Engineer: The target is a type II toxin-antitoxin system HicB family antitoxin from Gammaproteobacteria.

Target sequence: MQPYLIEMLWSAEDNAYLCIAPDLPGCSAVGDTPVEAVREMQDAMTAWLEACVAMGREQPQPIAQFRRVA

Starting minibinder: SIVEEYKVLEMLIKAMLTLSEEGAKVMIEHFIEMLDMVLEYTEDPKLEKLREALEKFKKSEKDSEEQEEAFKELKKKLSEVLEEVEEFLKNN

Predicted starting complex, target first:
């Protein structure tokens, strides 16, 4: 699996951590703790990439971390 | 096949159904992008209406009555599409 950027955010209204992967549209996870959210995100990324292969799509390039300006 | 894509869509819908307006706003653009990928392969009126509900919620102003109404409608459309997706996955 190529390394994809994972963005994690705290949501006070949800009392939970939210993860998205900007290079993988629709690949998201929710967890009550940071560790749980990452675990759920790894499962979501696996499922997303399996669907990518099943549809015959080329896996996205992991470019999101390079578009950020420090 | 599209079956695996529907599995990803199911996961995302279930997550969205658990979220507050704040959490949903975090994922909204990402969801629209995923839905557009699915719509390349199907002309499903319920998916089209879900996309419309997502756009309305995305455009609504934070902490407004408009956002609250759009979120309510979004949740309704998410539930309707979830039923369809789960039925599809059960039969395929």
């Amino acid at each position: 699996m190529q390394p994809y950027l994972i963005e994690m955010l705290w949501s006070a209204e949800d009392n939970a951590y939210l993860c998205i992967a900007p290079d993988l549209p629709g690949c998201s996870a929710v967890g009550d703790t940071p560790v749980e959210a990452v675990r759920e995100m790894q499962d979501a990324m696996t499922a997303w990439l399996e669907a990518c292969v099943a549809m015959g799509r080329e896996q996205p390039q992991p470019i999101a971390q390079f578009r950020r300006v420090a | 096949s599209i079956v695996e894509e529907y599995k990803v869509l199911e996961m995302l819908i279930k997550a969205m159904l658990t979220l507050s307006e704040e959490g949903a706003k975090v994922m909204i653009e990402h969801f629209i992008e995923m839905l557009d990928m699915v719509l390349e392969y199907t002309e499903d009126p319920k998916l089209e209406k879900l996309r419309e509900a997502l756009e309305k919620f995305k455009k609504s102003e934070k902490d407004s009555e408009e956002q609250e109404e759009a979120f309510k409608e979004l949740k309704k459309k998410l539930s309707e599409v979830l039923e369809e997706v789960e039925e599809f996955l059960k039969n395929n």

Analyst: Every structure and effect on binding here is a prediction model's best guess, and none is measured.

Engineer: Is the binder variant E22K/M34Y predicted to improve on the starting design?

Analyst: No, it is a predicted step backward. Both mutations lie in helix 2, one reversing a charge and the other adding an aromatic ring. Neither design has a reliable placement on the target, so contacts cannot explain the difference. The start remains the reference, meaning the best design so far.

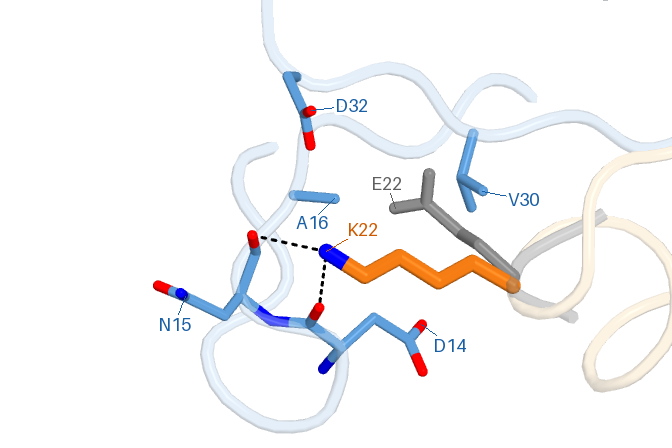
E22K near target Asp14, Val30 and Asp32, with the old binder laid onto the new pose; in close-ups, old side chains are gray, new ones orange and target residues blue. Dashes in these pictures mark polar contacts in a single prediction; only those that persist from model to model count as bonds in the text.

Engineer: Is A15I/E65K bad news for binding?

Analyst: No, good news: predicted binding rises sharply, and the binder now takes up a well-defined position. In helix 1, the new Ile15 rests against target Ser28, while Lys65 in helix 4 makes no lasting contact. The larger, branched side chain may help seat the helix against the target's strand, though the round doesn't separate the two mutations. Both carry forward into the reference.

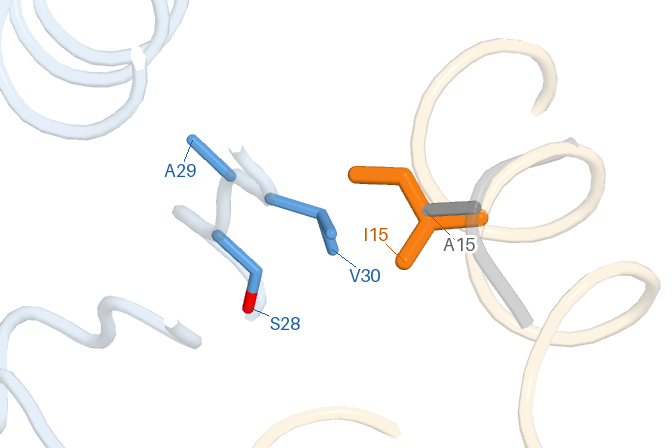
A15I beside target Ser28, Ala29 and Val30.

Engineer: Is the E4P/M11R variant going to bind the target worse?

Analyst: Yes, worse in the prediction. In helix 1, Pro4 keeps Glu4's contacts with target Ala51 and Ala54 and removes a negative charge near target Glu50. Met11 lies against target Ala44 and Ala47, whereas Arg11 touches Asp43 and Ala44 and forms a salt bridge with Glu40.

Some packing appears elsewhere, but binder Ser1 loses its backbone hydrogen bond to target Ala54, Glu5 its salt bridge to Arg57, and Leu12 its contact with Gly26. Those losses may outweigh the gains.

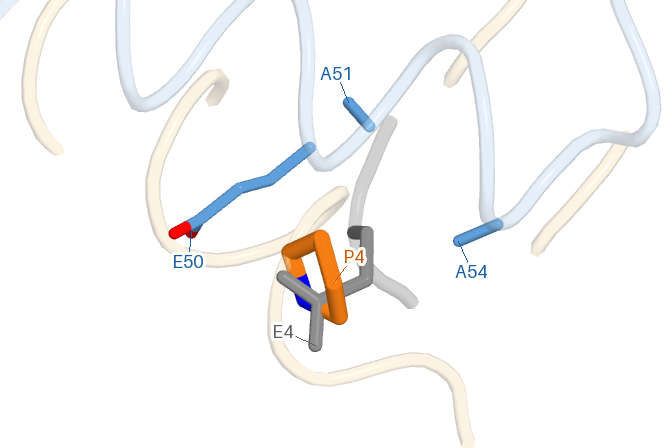
E4P with target Glu50, Ala51 and Ala54.

Engineer: Comment on whether E5W/V26D favours or disfavours binding.

Analyst: It strongly disfavours predicted binding. Trp5 in helix 1 keeps the contact with target Met55 and adds Trp48, Ala51 and Cys52, but gives up Glu5's salt bridge to Arg57. In helix 2, Val26 sits against target Leu9 and Leu18, while Asp26 holds only Leu9, and a carboxylate is probably costly on that greasy patch. Binder Glu22 also loses its hydrogen bonds to target Ser11 and Glu13, although binder His30 gains one to Ser28.

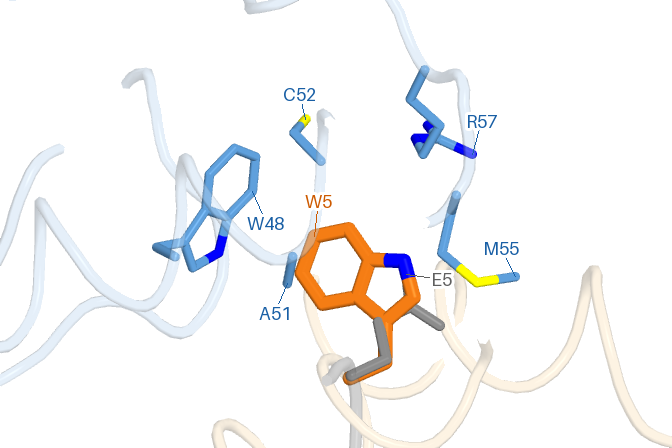
E5W among target Trp48, Ala51, Cys52, Met55 and Arg57.

Engineer: Suppose S20K/M37Y goes in. What happens to binding?

Analyst: Predicted binding decreases steeply, and the binder no longer docks reliably. In the reference, the loop residue Ser20 hydrogen-bonds to target Glu13 and Asp14, and Met37 in helix 2 fits against target Pro25, Trp48 and Arg57. Lysine complements the acidic loop in charge but may be too long to reproduce serine's bonds, and tyrosine may be too rigid to replace methionine.

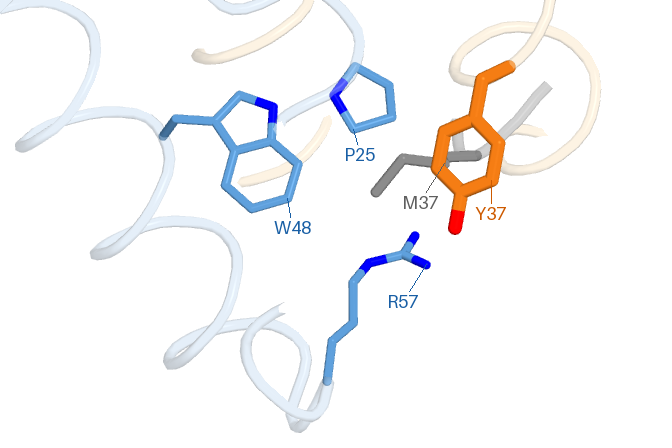
M37Y near target Pro25, Trp48 and Arg57, with the variant laid onto the earlier design's pose.

Engineer: Would S20Q/E21R be an improvement on the reference?

Analyst: No, a large predicted step backward, with no dependable placement. Glu21, at the start of helix 2, only grazes target Glu13, so the loss of binder Ser20's hydrogen bonds is the likelier cause. Glutamine is polar too, but much longer. The charge reversal at position 21 could also contribute.

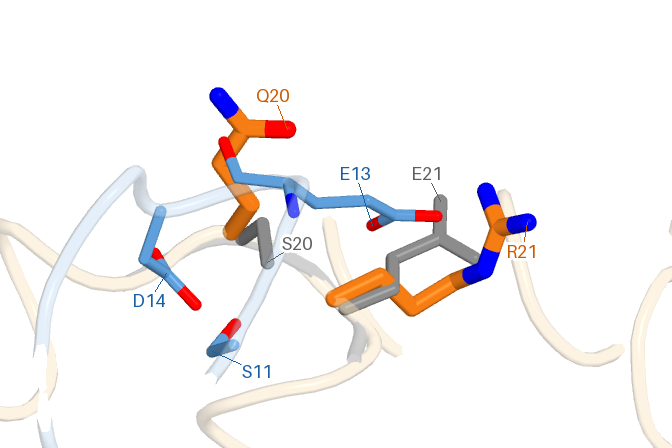
S20Q/E21R near target Ser11, Glu13 and Asp14, with the variant laid onto the earlier design's pose.

Engineer: Plainly, is I2Q/L12M bad news?

Analyst: Yes, modelled binding suffers. Both mutations are in helix 1. Ile2 brushes target Met55, while Gln2 finds no steady partner, and Met12 touches target Gly26 just as Leu12 does. Binder Met27 gains a contact with target Ile20, but binder Glu5 loses its salt bridge to Arg57 and Ile15 leaves Ser28, which suggests the helix sits less well.

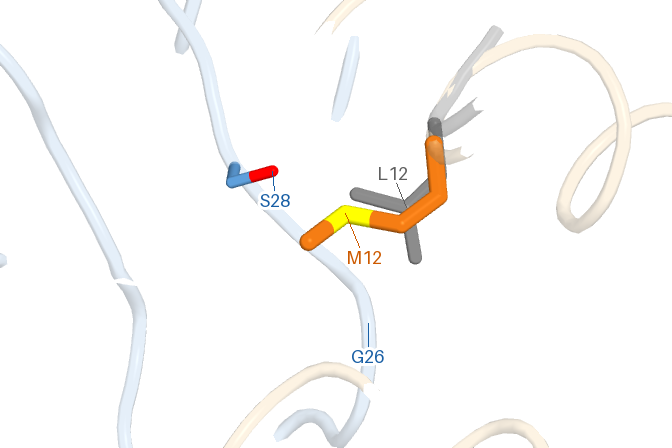
L12M beside target Gly26 and Ser28.

Engineer: Will E4K/M34V bind worse?

Analyst: Yes, it is expected to bind far worse, and its placement becomes uncertain. Binder Glu4 lies near target Glu50, so lysine looks attractive on charge alone. Binder Met34, however, covers target Pro25 and Gly26, and valine is shorter and less suited to a helix. That could explain the drop, but Lys4 cannot be cleared.

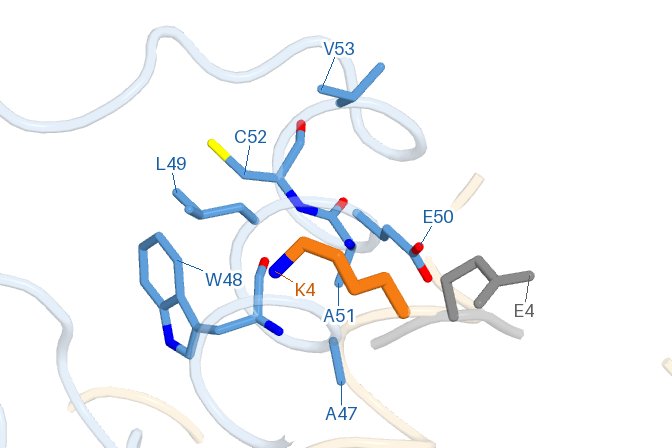
E4K near target Ala47, Glu50 and Ala51, with the variant laid onto the earlier design's pose.

Engineer: Does E4Y/L19G favour or disfavour binding?

Analyst: It heavily disfavours computed binding, leaving no trustworthy docking. Tyrosine brings a bulky ring to where Glu4 meets target Ala51 and Ala54. Leu19 only skims target Asp14, Leu18 and Val30, but glycine there might loosen the binder loop that presents Ser20.

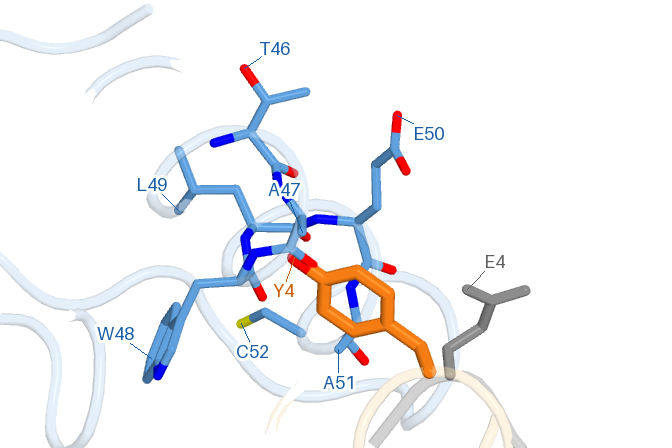
E4Y near target Ala47, Glu50 and Ala51, with the variant laid onto the earlier design's pose.

Engineer: What happens to binding with S1H/G23Y?

Analyst: It decreases greatly in the prediction, and no clear pose remains. Ser1, at the binder's tip, bonds to target Ala54 through its backbone, which histidine could in principle also do. Gly23 in helix 2 makes a backbone hydrogen bond to target Asp14, and that close approach probably leaves no room for a tyrosine ring.

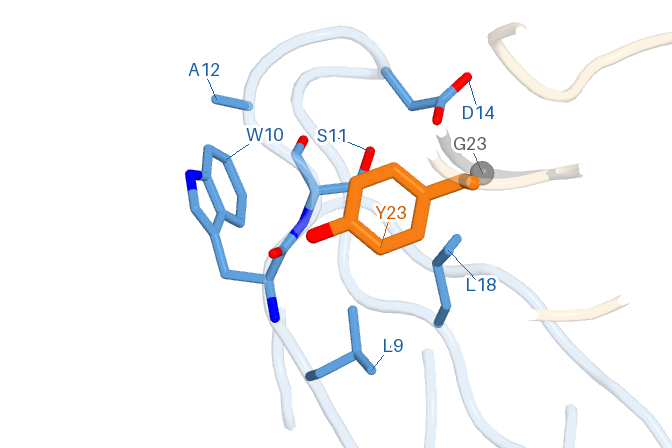
G23Y near target Leu9, Ser11, Asp14 and Leu18, with the variant laid onto the earlier design's pose.

Engineer: Is E33L/M37R predicted to improve on the reference?

Analyst: No, it is a big step backward, with no settled position in the model. Glu33 in helix 2 leans on target Pro25, a contact leucine might be expected to manage. Arginine in place of Met37 would bring a positive charge next to target Arg57, making repulsion a plausible cause.

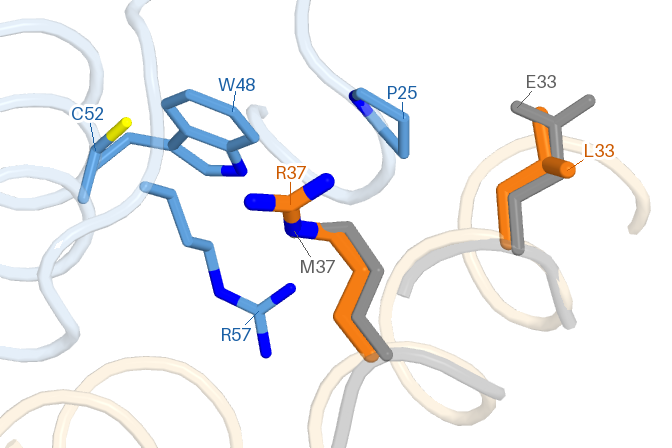
E33L/M37R near target Pro25, Trp48 and Arg57, with the variant laid onto the earlier design's pose.

Engineer: Is M37D/E40R bad news for binding?

Analyst: Yes, predicted binding suffers badly, and the docking is unreliable. The binder's Glu40, in helix 2, forms a salt bridge with target Arg57, which arginine cannot preserve. Asp37 offers a replacement negative charge but lacks methionine's nonpolar reach toward target Pro25 and Trp48.

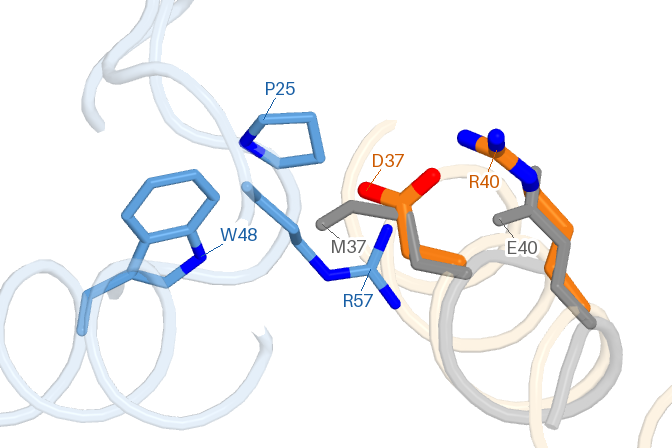
M37D/E40R near target Pro25, Trp48 and Arg57, with the variant laid onto the earlier design's pose.

Engineer: Is M34K/M37K going to bind worse?

Analyst: Yes, far worse by prediction, again without a dependable pose. Together these methionines cover target Pro25, Gly26, Trp48 and Arg57. Lysines have similar length but would put charges on a largely nonpolar patch beside an arginine. Tyrosine, arginine, aspartate and lysine at position 37 all accompany large losses, which points to a need for flexible hydrophobic packing, though none appears alone.

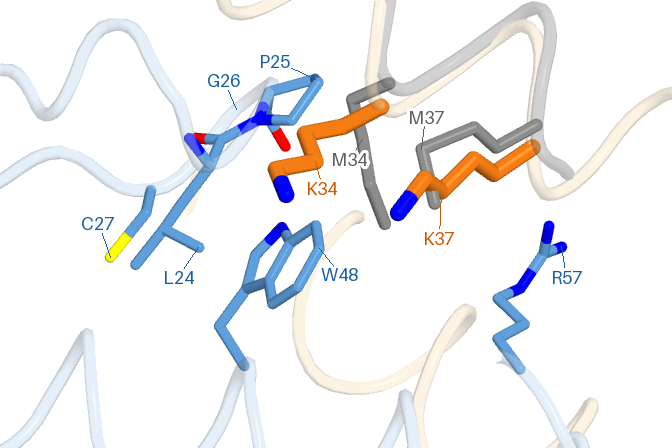
M34K/M37K near target Pro25, Gly26, Trp48 and Arg57, with the variant laid onto the earlier design's pose.

Engineer: Comment on whether E4R/M27W favours binding.

Analyst: It strongly disfavours modelled binding, and the binder's position becomes unclear. Met27 in helix 2 nestles against target Leu18 and Ser28, where tryptophan may be too bulky. Arg4 could in principle pair with target Glu50, but any such benefit fails to rescue the variant.

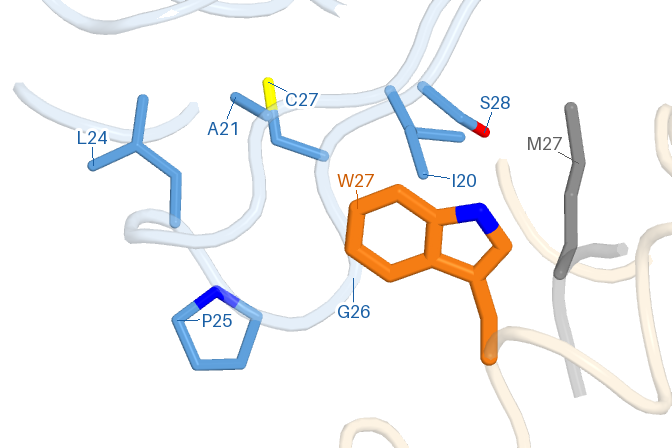
M27W with target Ile20, Gly26, Cys27 and Ser28.

Engineer: Say E4P/E5L is introduced. What happens to binding?

Analyst: Predicted binding increases. Pro4 keeps the contacts with target Ala51 and Ala54 without Glu4's like charge near Glu50, and proline is often tolerated in a helix's first turn. Leu5 gives up the salt bridge to target Arg57 but lies against Ala51 and Met55. Binder Ile2 settles onto Met55 and Tyr41 gains a hydrogen bond to Arg57, while Met37 loses its Pro25 contact and its backbone bond to Arg57.

A nonpolar start to helix 1 seems to suit this face of the target. Pro4 also appears in a losing pair, so it cannot take the credit alone. Both mutations join the reference.

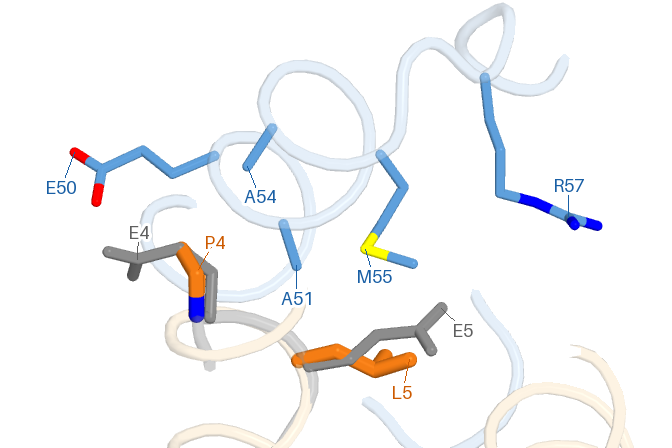
E4P/E5L with target Glu50, Ala51, Ala54, Met55 and Arg57.

Engineer: Is M11R/H30S an improvement on that reference?

Analyst: Yes, a predicted improvement. Arg11 keeps Met11's contact with target Ala44, drops Ala47, and adds a salt bridge to target Glu40 and a hydrogen bond to the Ser28 backbone. In helix 2, Ser30 sheds His30's packing against target Ile20 and Pro22 but retains the hydrogen bonds to Gly26. Binder Glu22 gains contacts with target Ser11 and Ala12, while binder Leu5, Val8 and Ile15 each lose some packing.

M11R loses alongside E4P earlier, so its value may depend on its surroundings, or Ser30 may supply the gain. Both carry forward.

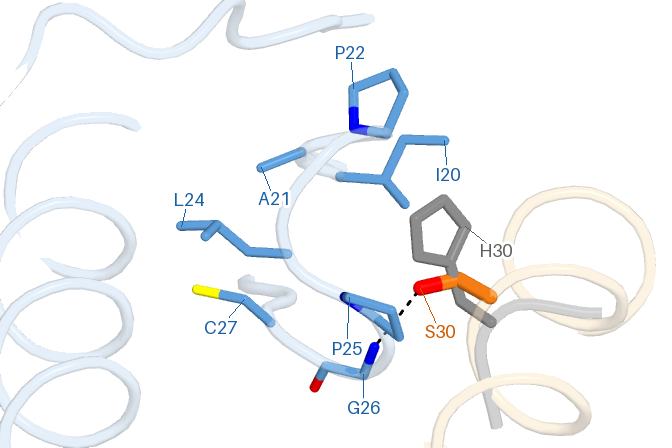
H30S with target Ile20, Pro22 and Gly26.

Engineer: Is P4W/Y41I bad news for binding?

Analyst: Yes, computed binding suffers severely. Trp4 touches target Ala51 and Met55, where Pro4 touches Ala51 and Ala54. In helix 2, Tyr41 lies against target Met55 and Arg57 and hydrogen-bonds to the latter, whereas Ile41 hardly reaches Arg57. Binder Arg11 also slips off target Ala44. Losing the tyrosine's ring and hydroxyl is a likely cause, though tryptophan's bulk may add to it.

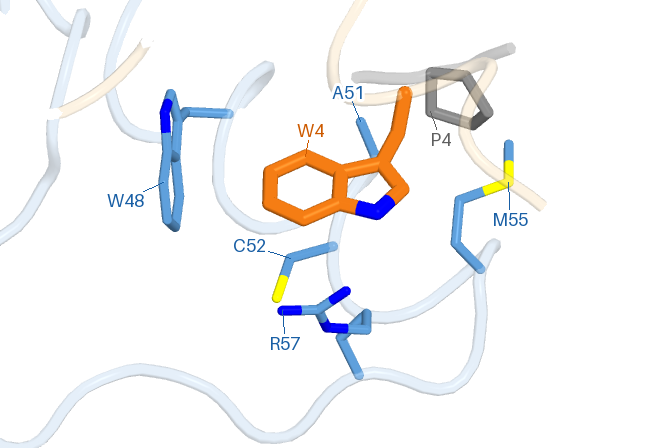
P4W near target Trp48, Ala51, Met55 and Arg57, with the old binder laid onto the new pose.

Engineer: Which design comes out best overall?

Analyst: The one carrying E4P/E5L/M11R/A15I/H30S/E65K. It is predicted to bind far better than the start, with a confidently modelled interface.

Final sequence: SIVPLYKVLERLIKIMLTLSEEGAKVMIESFIEMLDMVLEYTEDPKLEKLREALEKFKKSEKDSKEQEEAFKELKKKLSEVLEEVEEFLKNN

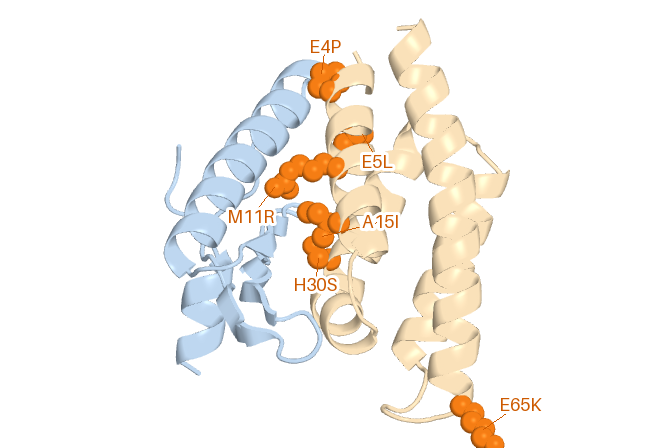
The whole final complex, with the target pale blue, the binder pale orange and side chains that differ from the start as orange spheres.

Engineer: What does this target want from a binder?

Analyst: The predictions favour nonpolar residues early in helix 1, with Ile2, Pro4, Leu5 and Val8 covering target Trp48, Ala51, Ala54 and Met55, followed by Arg11 reaching target Glu40. Ile15 and Lys65 arrive with the large early gain, yet neither makes a steady contact in the final complex.

At the target's Ser11 to Asp14 loop, they favour hydrogen bonds from binder Glu22 and the small Ser20 and Gly23. Along helix 2, hydrophobic Val26 and Met27 cover the target's Leu9 and Leu18 patch, Ser30 bonds to Gly26, and flexible Met34 and Met37 cover Pro25, Gly26 and Trp48. Binder Glu40 and Tyr41 hold target Arg57 through a salt bridge, packing and a hydrogen bond.

Because the mutations come in pairs, each preference is an inference. The predictions argue against charges at binder positions 26, 34 and 37, long side chains at 20, large rings at 4, 23 and 27, and giving up Glu40 or Tyr41 beside the target's Arg57.